Q: The target is a plasmid stabilization protein, or possibly one domain of it: MLKYFLHPAAEKELSRIPLKEQGRIIEKLQELCRFSHPLQHQKVIKLGGKEYEEFRLRVGDYRIKFIFRKPSFIFITHVQHRQVGY

The starting nanobody, numbered sequentially along its chain, is: QVQLQESGGGLVQAGGSLRLSCAASGRTSSGGTMGWFRQAPGKEREFVAAIRAVGGRTKYVDSVKGRFTISRDNSKNTVYLEMNSLKPEDTAVYYCGASKNPLKLSSRPEDYDYWGQGTQVTVSS

Structure prediction before any mutation:
Amino acid sequence: MLKYFLHPAAEKELSRIPLKEQGRIIEKLQELCRFSHPLQHQKVIKLGGKEYEEFRLRVGDYRIKFIFRKPSFIFITHVQHRQVGY
Amino acid sequence: QVQLQESGGGLVQAGGSLRLSCAASGRTSSGGTMGWFRQAPGKEREFVAAIRAVGGRTKYVDSVKGRFTISRDNSKNTVYLEMNSLKPEDTAVYYCGASKNPLKLSSRPEDYDYWGQGTQVTVSS
Repeated sequence: MLKYFLHPAAEKELSRIPLKEQGRIIEKLQELCRFSHPLQHQKVIKLGGKEYEEFRLRVGDYRIKFIFRKPSFIFITHVQHRQVGY
Repeated sequence: QVQLQESGGGLVQAGGSLRLSCAASGRTSSGGTMGWFRQAPGKEREFVAAIRAVGGRTKYVDSVKGRFTISRDNSKNTVYLEMNSLKPEDTAVYYCGASKNPLKLSSRPEDYDYWGQGTQVTVSS
């Protein structure tokens, strides 16, 4: 199935989040990896991008951006708190 | 609450091998760091190996490098310790620990939030 990796920048972002939420995010990434394609997960949307297929996974108030490299690799590029409405 | 149960201990001759398992259950987060510690009679609990949830990174005490391998099966919420080339000084009760921190590879027992009951490993000469 899918396998995920964190870029060093995303790992640093994740480390700054409260531990409870870090654990929740990792569990959801593991859940995502049980599928064969990112869009099979209901909380994943495809983003627009020219160089790579970019995607976003929603976990509570956090957004996890990643690149999908076929057939099975997910590279996590950002872990960001959503902007509370404006 | 996380419950940890070690298994796979036993009596083995020097040079032999054992595989320990640590199964996590209950309201277990598979997103944390897992570690193995050991305690010989009259000694403090010492670090053996750890594996974090992210990226499969591992850490070993120098005395077991090249002989022990920690691995993780997230589908079973289980961590393994493959112990090869066992020596009498490896004799101890082996404890599994779990941390809520998914990114920190820690050799300090105080960084682990949950502990198993231990499994005895005895290496005879």

A: Every structure and change in binding here is a computer prediction, not a measurement.

Q: What do the binder substitutions S30→Y in CDR1 and L103→N in CDR3 do? S30 hydrogen-bonds to target Q30, and L103 rests against target E11, L14 and S15.

A: Computed binding goes down, and the candidate has no reliable pose. Asparagine may be too polar to replace leucine, or tyrosine too bulky to replace serine. The starting design remains the baseline.

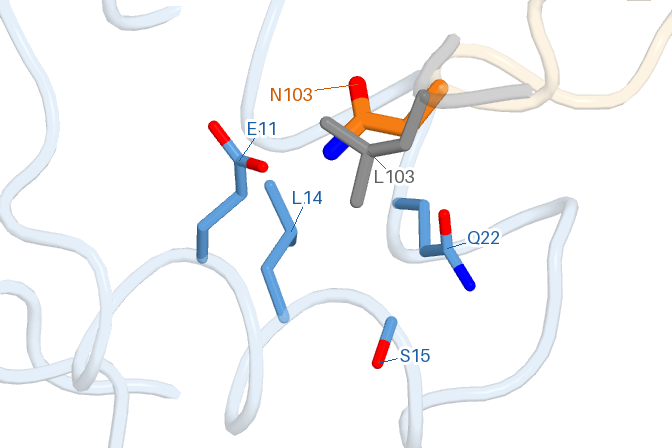
L103→N overlaid on the earlier pose near target E11, L14 and S15, with the old side chain gray, the new orange and the target blue. Only one of the repeated predictions is pictured each time, with dashes for its possible hydrogen bonds; some don't hold up in repeat predictions, and the text doesn't count them.

Q: What about G56→D in CDR2 with N101→S? G56 has no lasting contact, while N101 lies against target L19.

A: The pair is predicted to be harmless, with no real gain, so the baseline stands. D56 finds no steady partner and S101 only grazes L19, suggesting that close packing there is dispensable.

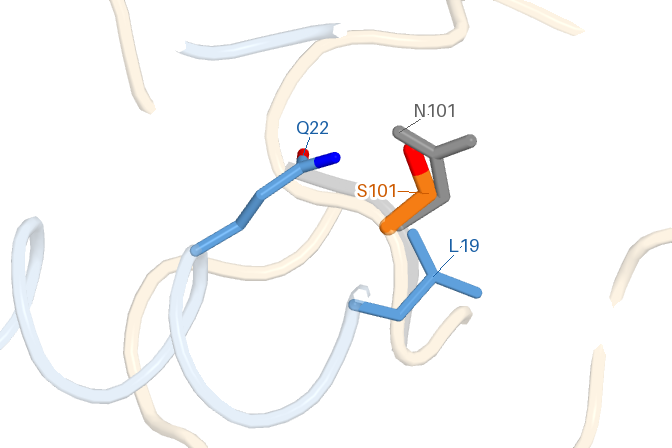
N101→S beside target L19 and Q22.

Q: And N101→S with G31→T? In CDR1, G31 just brushes target G23, I26 and E27.

A: Predicted affinity rises, making this the baseline. T31 packs against I26 and E27, while S101 again grazes L19. Threonine plausibly fills space that glycine leaves empty along the target helix, though neither substitution is tested alone.

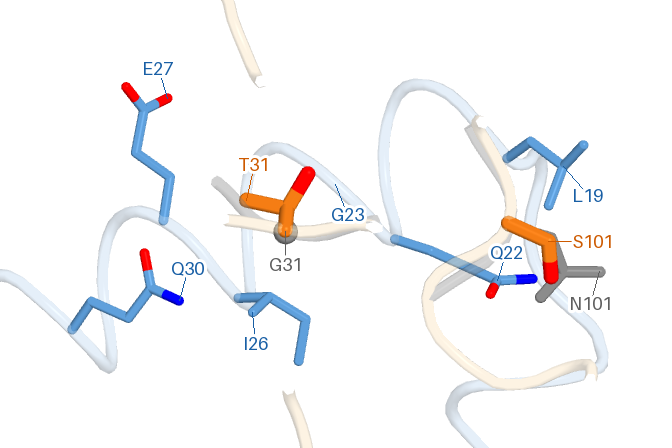
G31→T and N101→S near target L19, G23, I26 and E27.

Q: Next come T31→H and V54→M. T31 sits on target I26 and E27, and V54, in CDR2, on target L6 and I26.

A: By the model, this candidate is far less likely to bind, and it is dropped. No dependable pose emerges. Both substitutions enlarge compact, branched residues beside I26, so crowding is a possible cause.

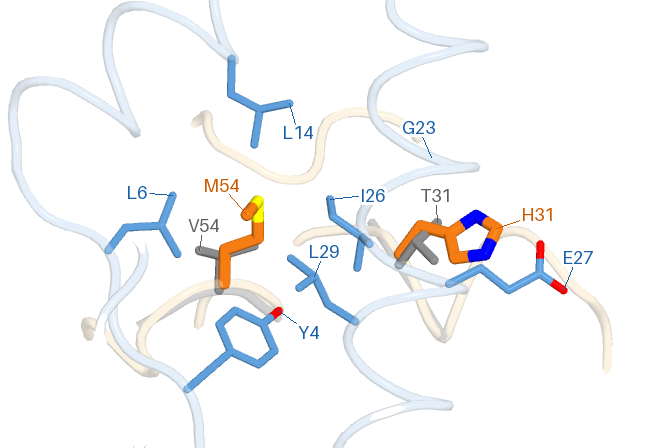
T31→H and V54→M around target L6, I26 and E27.

Q: How about glutamines, S30→Q and P102→Q? The serine hydrogen-bonds to target Q30, and the proline nestles against target Q22 and I26.

A: They are predicted to be harmful and are not kept. The model cannot place the binder with confidence. Losing proline may loosen CDR3 and remove a nonpolar contact, while glutamine may be too long for serine's hydrogen bonding.

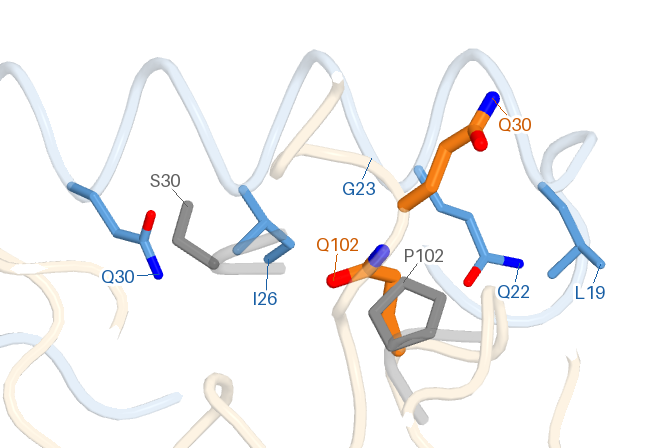
Binder S30→Q and P102→Q near target Q22, I26 and Q30.

Q: What happens with V54→L and S101→M? V54 contacts target L6 and I26, whereas S101 hardly reaches target L19.

A: Predicted affinity falls, leaving the baseline unchanged. Yet L54 adds target Y4 to its partners, M101 packs on L19, and binder L103 now meets target Q22. These extra contacts do not explain the decline.

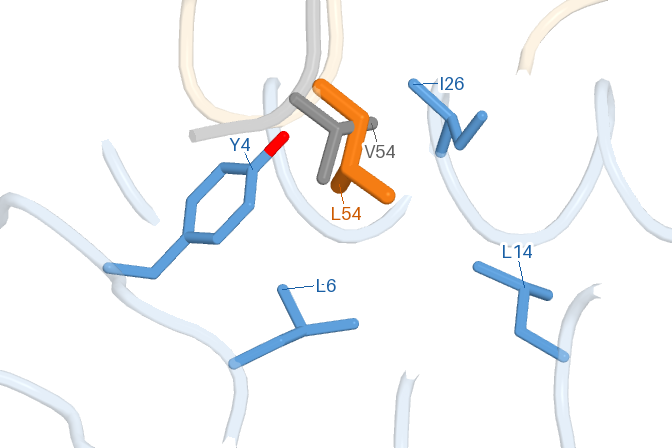
V54→L among target Y4, L6, L14 and I26.

Q: Suppose V54→L comes with T31→G instead, changing the residues that cover target L6, I26 and E27?

A: Computed binding goes down sharply, with no trustworthy pose, and the candidate is discarded. The same leucine fares less badly alongside T31 and M101, which hints that threonine's packing matters.

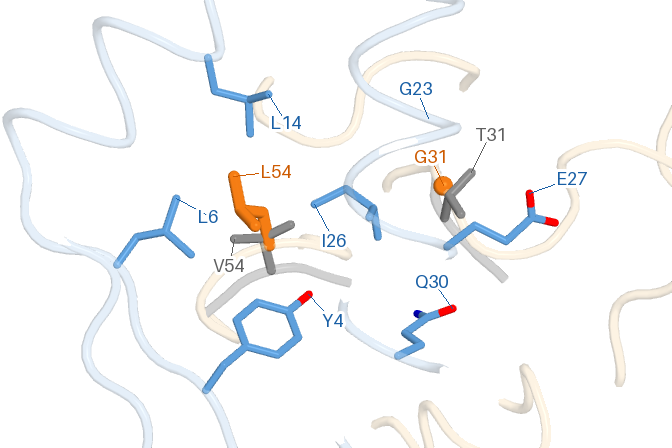
V54→L and T31→G around target L6, I26 and E27.

Q: What of T31→I and S101→N? T31 leans on target I26 and E27, and S101 skims target L19.

A: The model rates this candidate less likely to bind and leaves its pose uncertain, so the baseline holds. Asparagine at 101 is accommodated in the starting design, which casts suspicion on isoleucine, larger than threonine and lacking its hydroxyl.

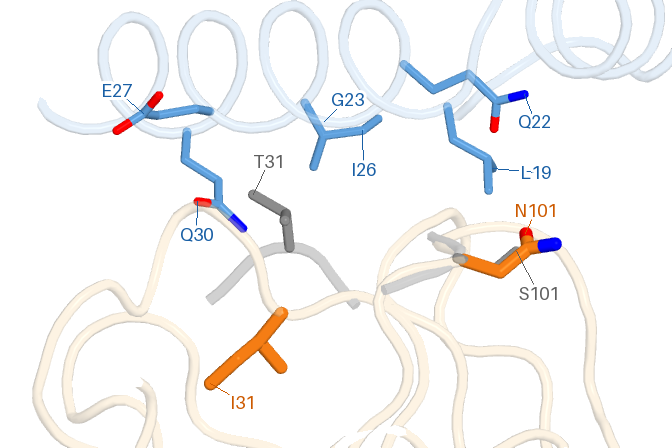
T31→I and S101→N overlaid on the earlier pose near target L19, I26 and E27.

Q: In the baseline, R57 of CDR2 forms a salt bridge with target E11, and L103 contacts target E11, L14 and S15. What do R57→M and L103→Q do?

A: Predicted affinity falls steeply, and neither is retained. There is no firm pose to inspect, but methionine cannot pair with glutamate's charge, and glutamine would bring a polar amide to a spot held by leucine. Either could be costly.

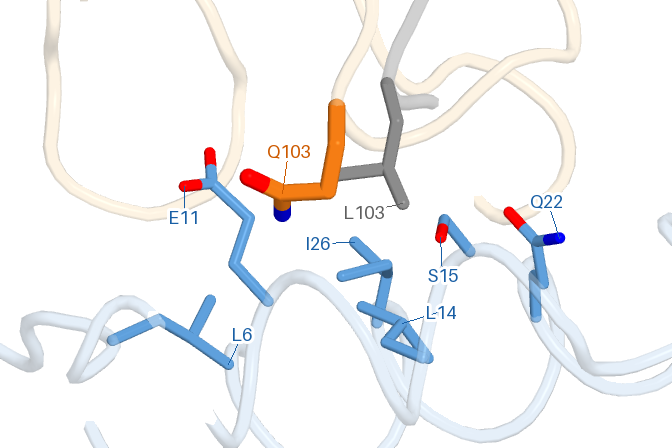
L103→Q beside target E11, L14 and S15.

Q: R52, in CDR2, also makes a salt bridge with target E11, while P102 covers target Q22 and I26. How do R52→I and P102→G fare?

A: Together they are predicted to be very harmful, and the baseline stays. The binder's placement is unresolved. The pair removes both a positive charge and a rigid ring, so the loss could be electrostatic, structural or both.

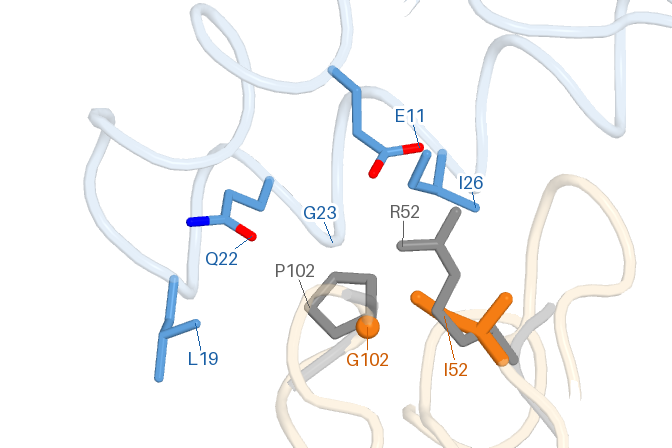
R52→I and P102→G overlaid on the earlier pose near target E11, Q22 and I26.

Q: And T31→I with R57→K, replacing the threonine on target I26 and E27 and an arginine paired with target E11?

A: Computed binding goes down without a settled pose, so this is set aside. Lysine keeps the charge, though not arginine's reach or hydrogen-bond geometry. Since both candidates containing I31 decline, lysine may not be responsible.

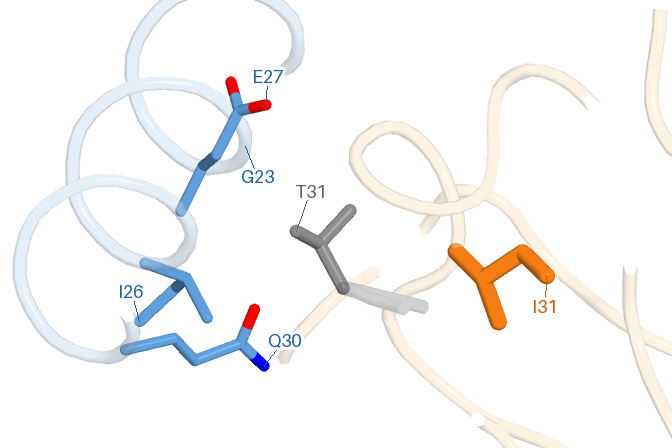
T31→I overlaid on the earlier pose beside target G23, I26 and E27.

Q: What about S30→A and S101→A? S30 has side-chain and backbone hydrogen bonding with target Q30, and S101 lightly touches target L19.

A: This candidate is less likely to bind, by the model, and is not adopted. A101 still grazes L19, but A30 has no steady contact. The lost hydrogen bonding is a likely explanation, although the two changes are not separated.

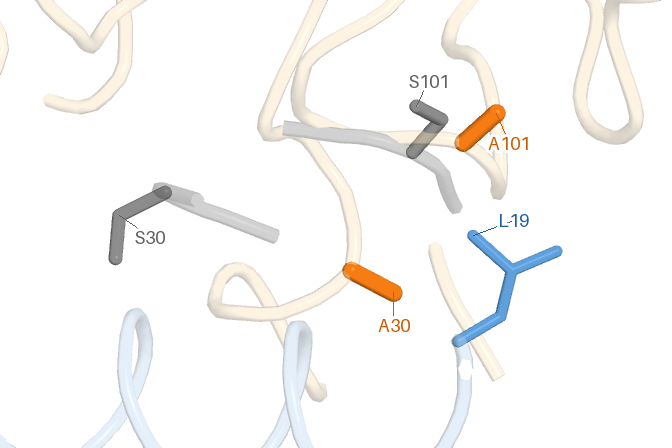
S30→A and S101→A with target L19, the old binder overlaid on the new pose.

Q: Now P102→H and L103→Y. The proline lies on target Q22 and I26, the leucine on target E11, L14 and S15.

A: A large fall in predicted affinity leaves the baseline in place. No convincing pose appears. Adjacent aromatic rings may fit poorly where proline and leucine sit close against the target's helices.

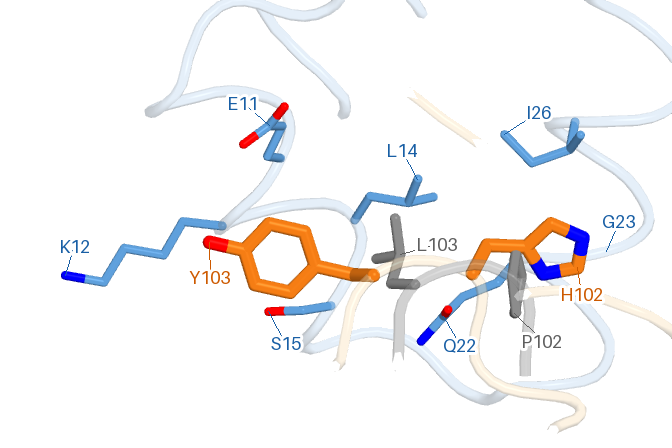
P102→H and L103→Y near target E11, L14, S15, Q22 and I26.

Q: What do A53→P in CDR2 and K100→P in CDR3 bring? A53 scarcely touches target Q30, and K100 has no consistent partner.

A: They are predicted to be helpful, and both enter the baseline. P53 packs against target I26, and P100 brushes target L19. Prolines offer nonpolar surface and may hold the loops in a suitable shape, but their individual shares are unknown.

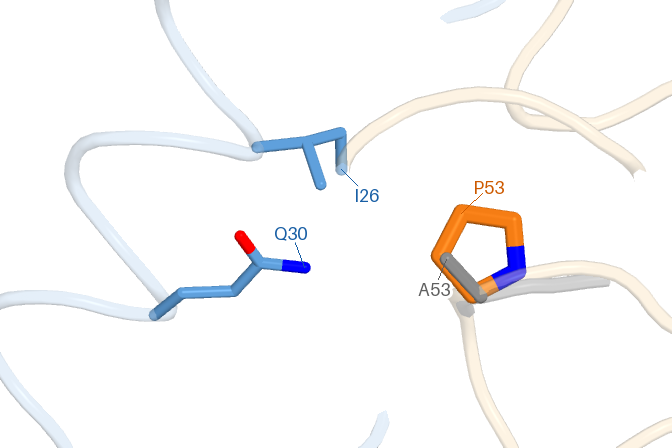
A53→P beside target I26 and Q30.

Q: How about G55→N and G56→D, at CDR2 glycines with no steady hold on the target?

A: Computed binding goes up greatly, and this becomes the baseline. N55 packs on target F5 and L6 and hydrogen-bonds to the L6 backbone. The backbone of P53 gains a hydrogen bond to target Y4, while T31 loses a contact with target G23. D56 still has no partner. Asparagine's amide suits a strand's exposed backbone, so anchoring there probably helps, though D56 could contribute by shaping the loop.

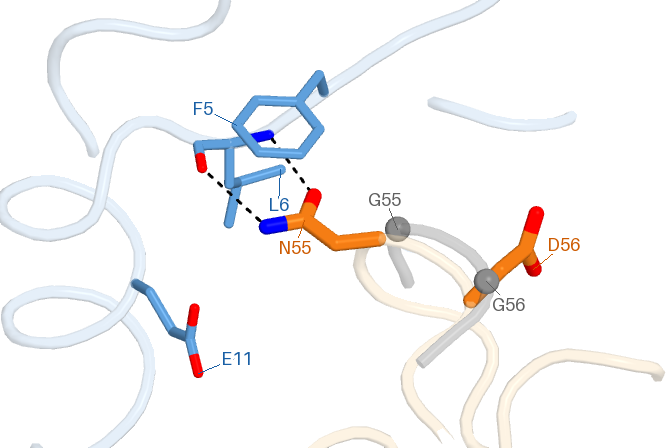
G55→N and G56→D near target F5, L6 and E11.

Q: What follows from S30→R and S101→L? S30 still hydrogen-bonds to target Q30, and S101 remains at the fringe of target L19.

A: Predicted affinity falls heavily, so the baseline is kept. L101 packs on L19, but R30 finds no stable contact, and T31 loses its packing on target I26 and E27. CDR1 seems to be dislodged, at a cost the L19 contact does not repay.

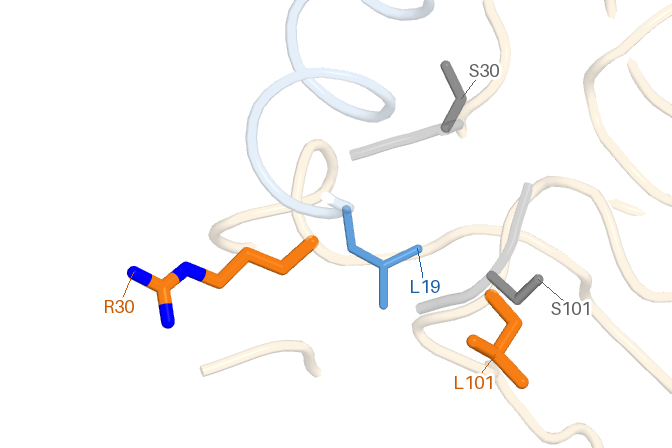
S30→R and S101→L with target L19, the old binder overlaid on the new pose.

Q: And S101→L with P100→I? In this baseline P100 rests on target L19, which S101 only skims.

A: The model finds this candidate much less likely to bind, and it is passed over. Its pose is unclear. Losing proline's rigidity or crowding L19 with two larger side chains could account for that.

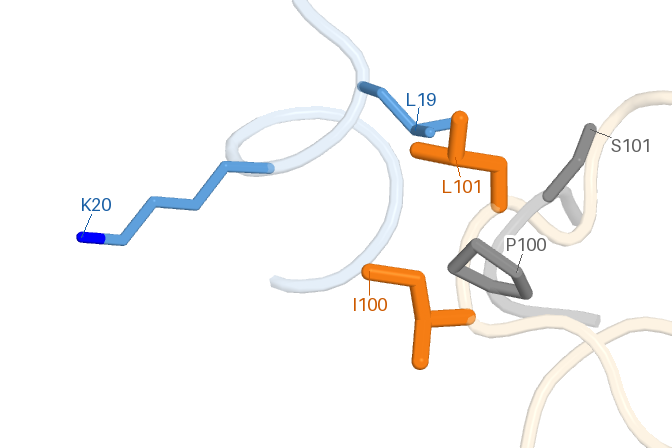
P100→I and S101→L overlaid on the earlier pose near target L19 and K20.

Q: Which design comes out best overall?

A: The one carrying G31→T, A53→P, G55→N, G56→D, K100→P and N101→S. Its computed binding is far above the starting design's, with moderate confidence in the interface. Its sequence is: QVQLQESGGGLVQAGGSLRLSCAASGRTSSTGTMGWFRQAPGKEREFVAAIRPVNDRTKYVDSVKGRFTISRDNSKNTVYLEMNSLKPEDTAVYYCGASPSPLKLSSRPEDYDYWGQGTQVTVSS

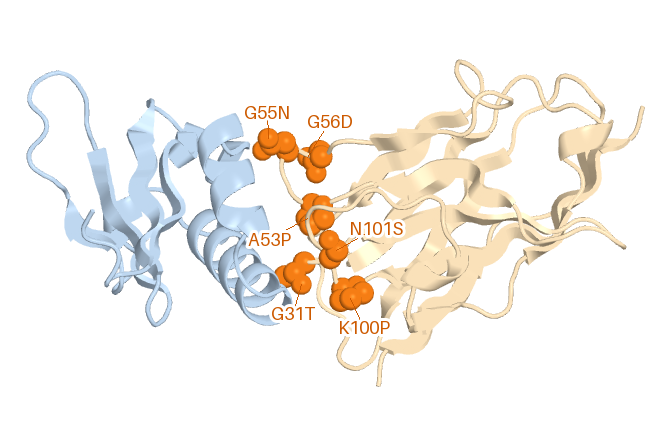
The final complex, with the target pale blue, the binder pale orange and side chains that differ from the start as orange spheres.

Q: What does this target want from a binder?

A: The predictions favor compact side chains around target I26: binder T31, P53, V54 and P102. They also favor hydrogen bonds from binder S30 to target Q30, N55 to the target L6 backbone, and the P53 backbone to target Y4. Arginine at binder 52 complements target E11, leucine at 103 covers target E11, L14 and S15, and proline at 100 meets target L19. Binder R57 seems worth keeping, although its salt bridge is not among the final contacts.

Because substitutions come in pairs, the cautions are tentative. The model disfavors candidates that replace binder S30 or P102, enlarge 31 or 54, put an amide or aromatic ring at 103, or remove the charges facing target E11. Long hydrophobic residues at binder 101 can add contact with target L19, yet every candidate carrying one has lower predicted affinity.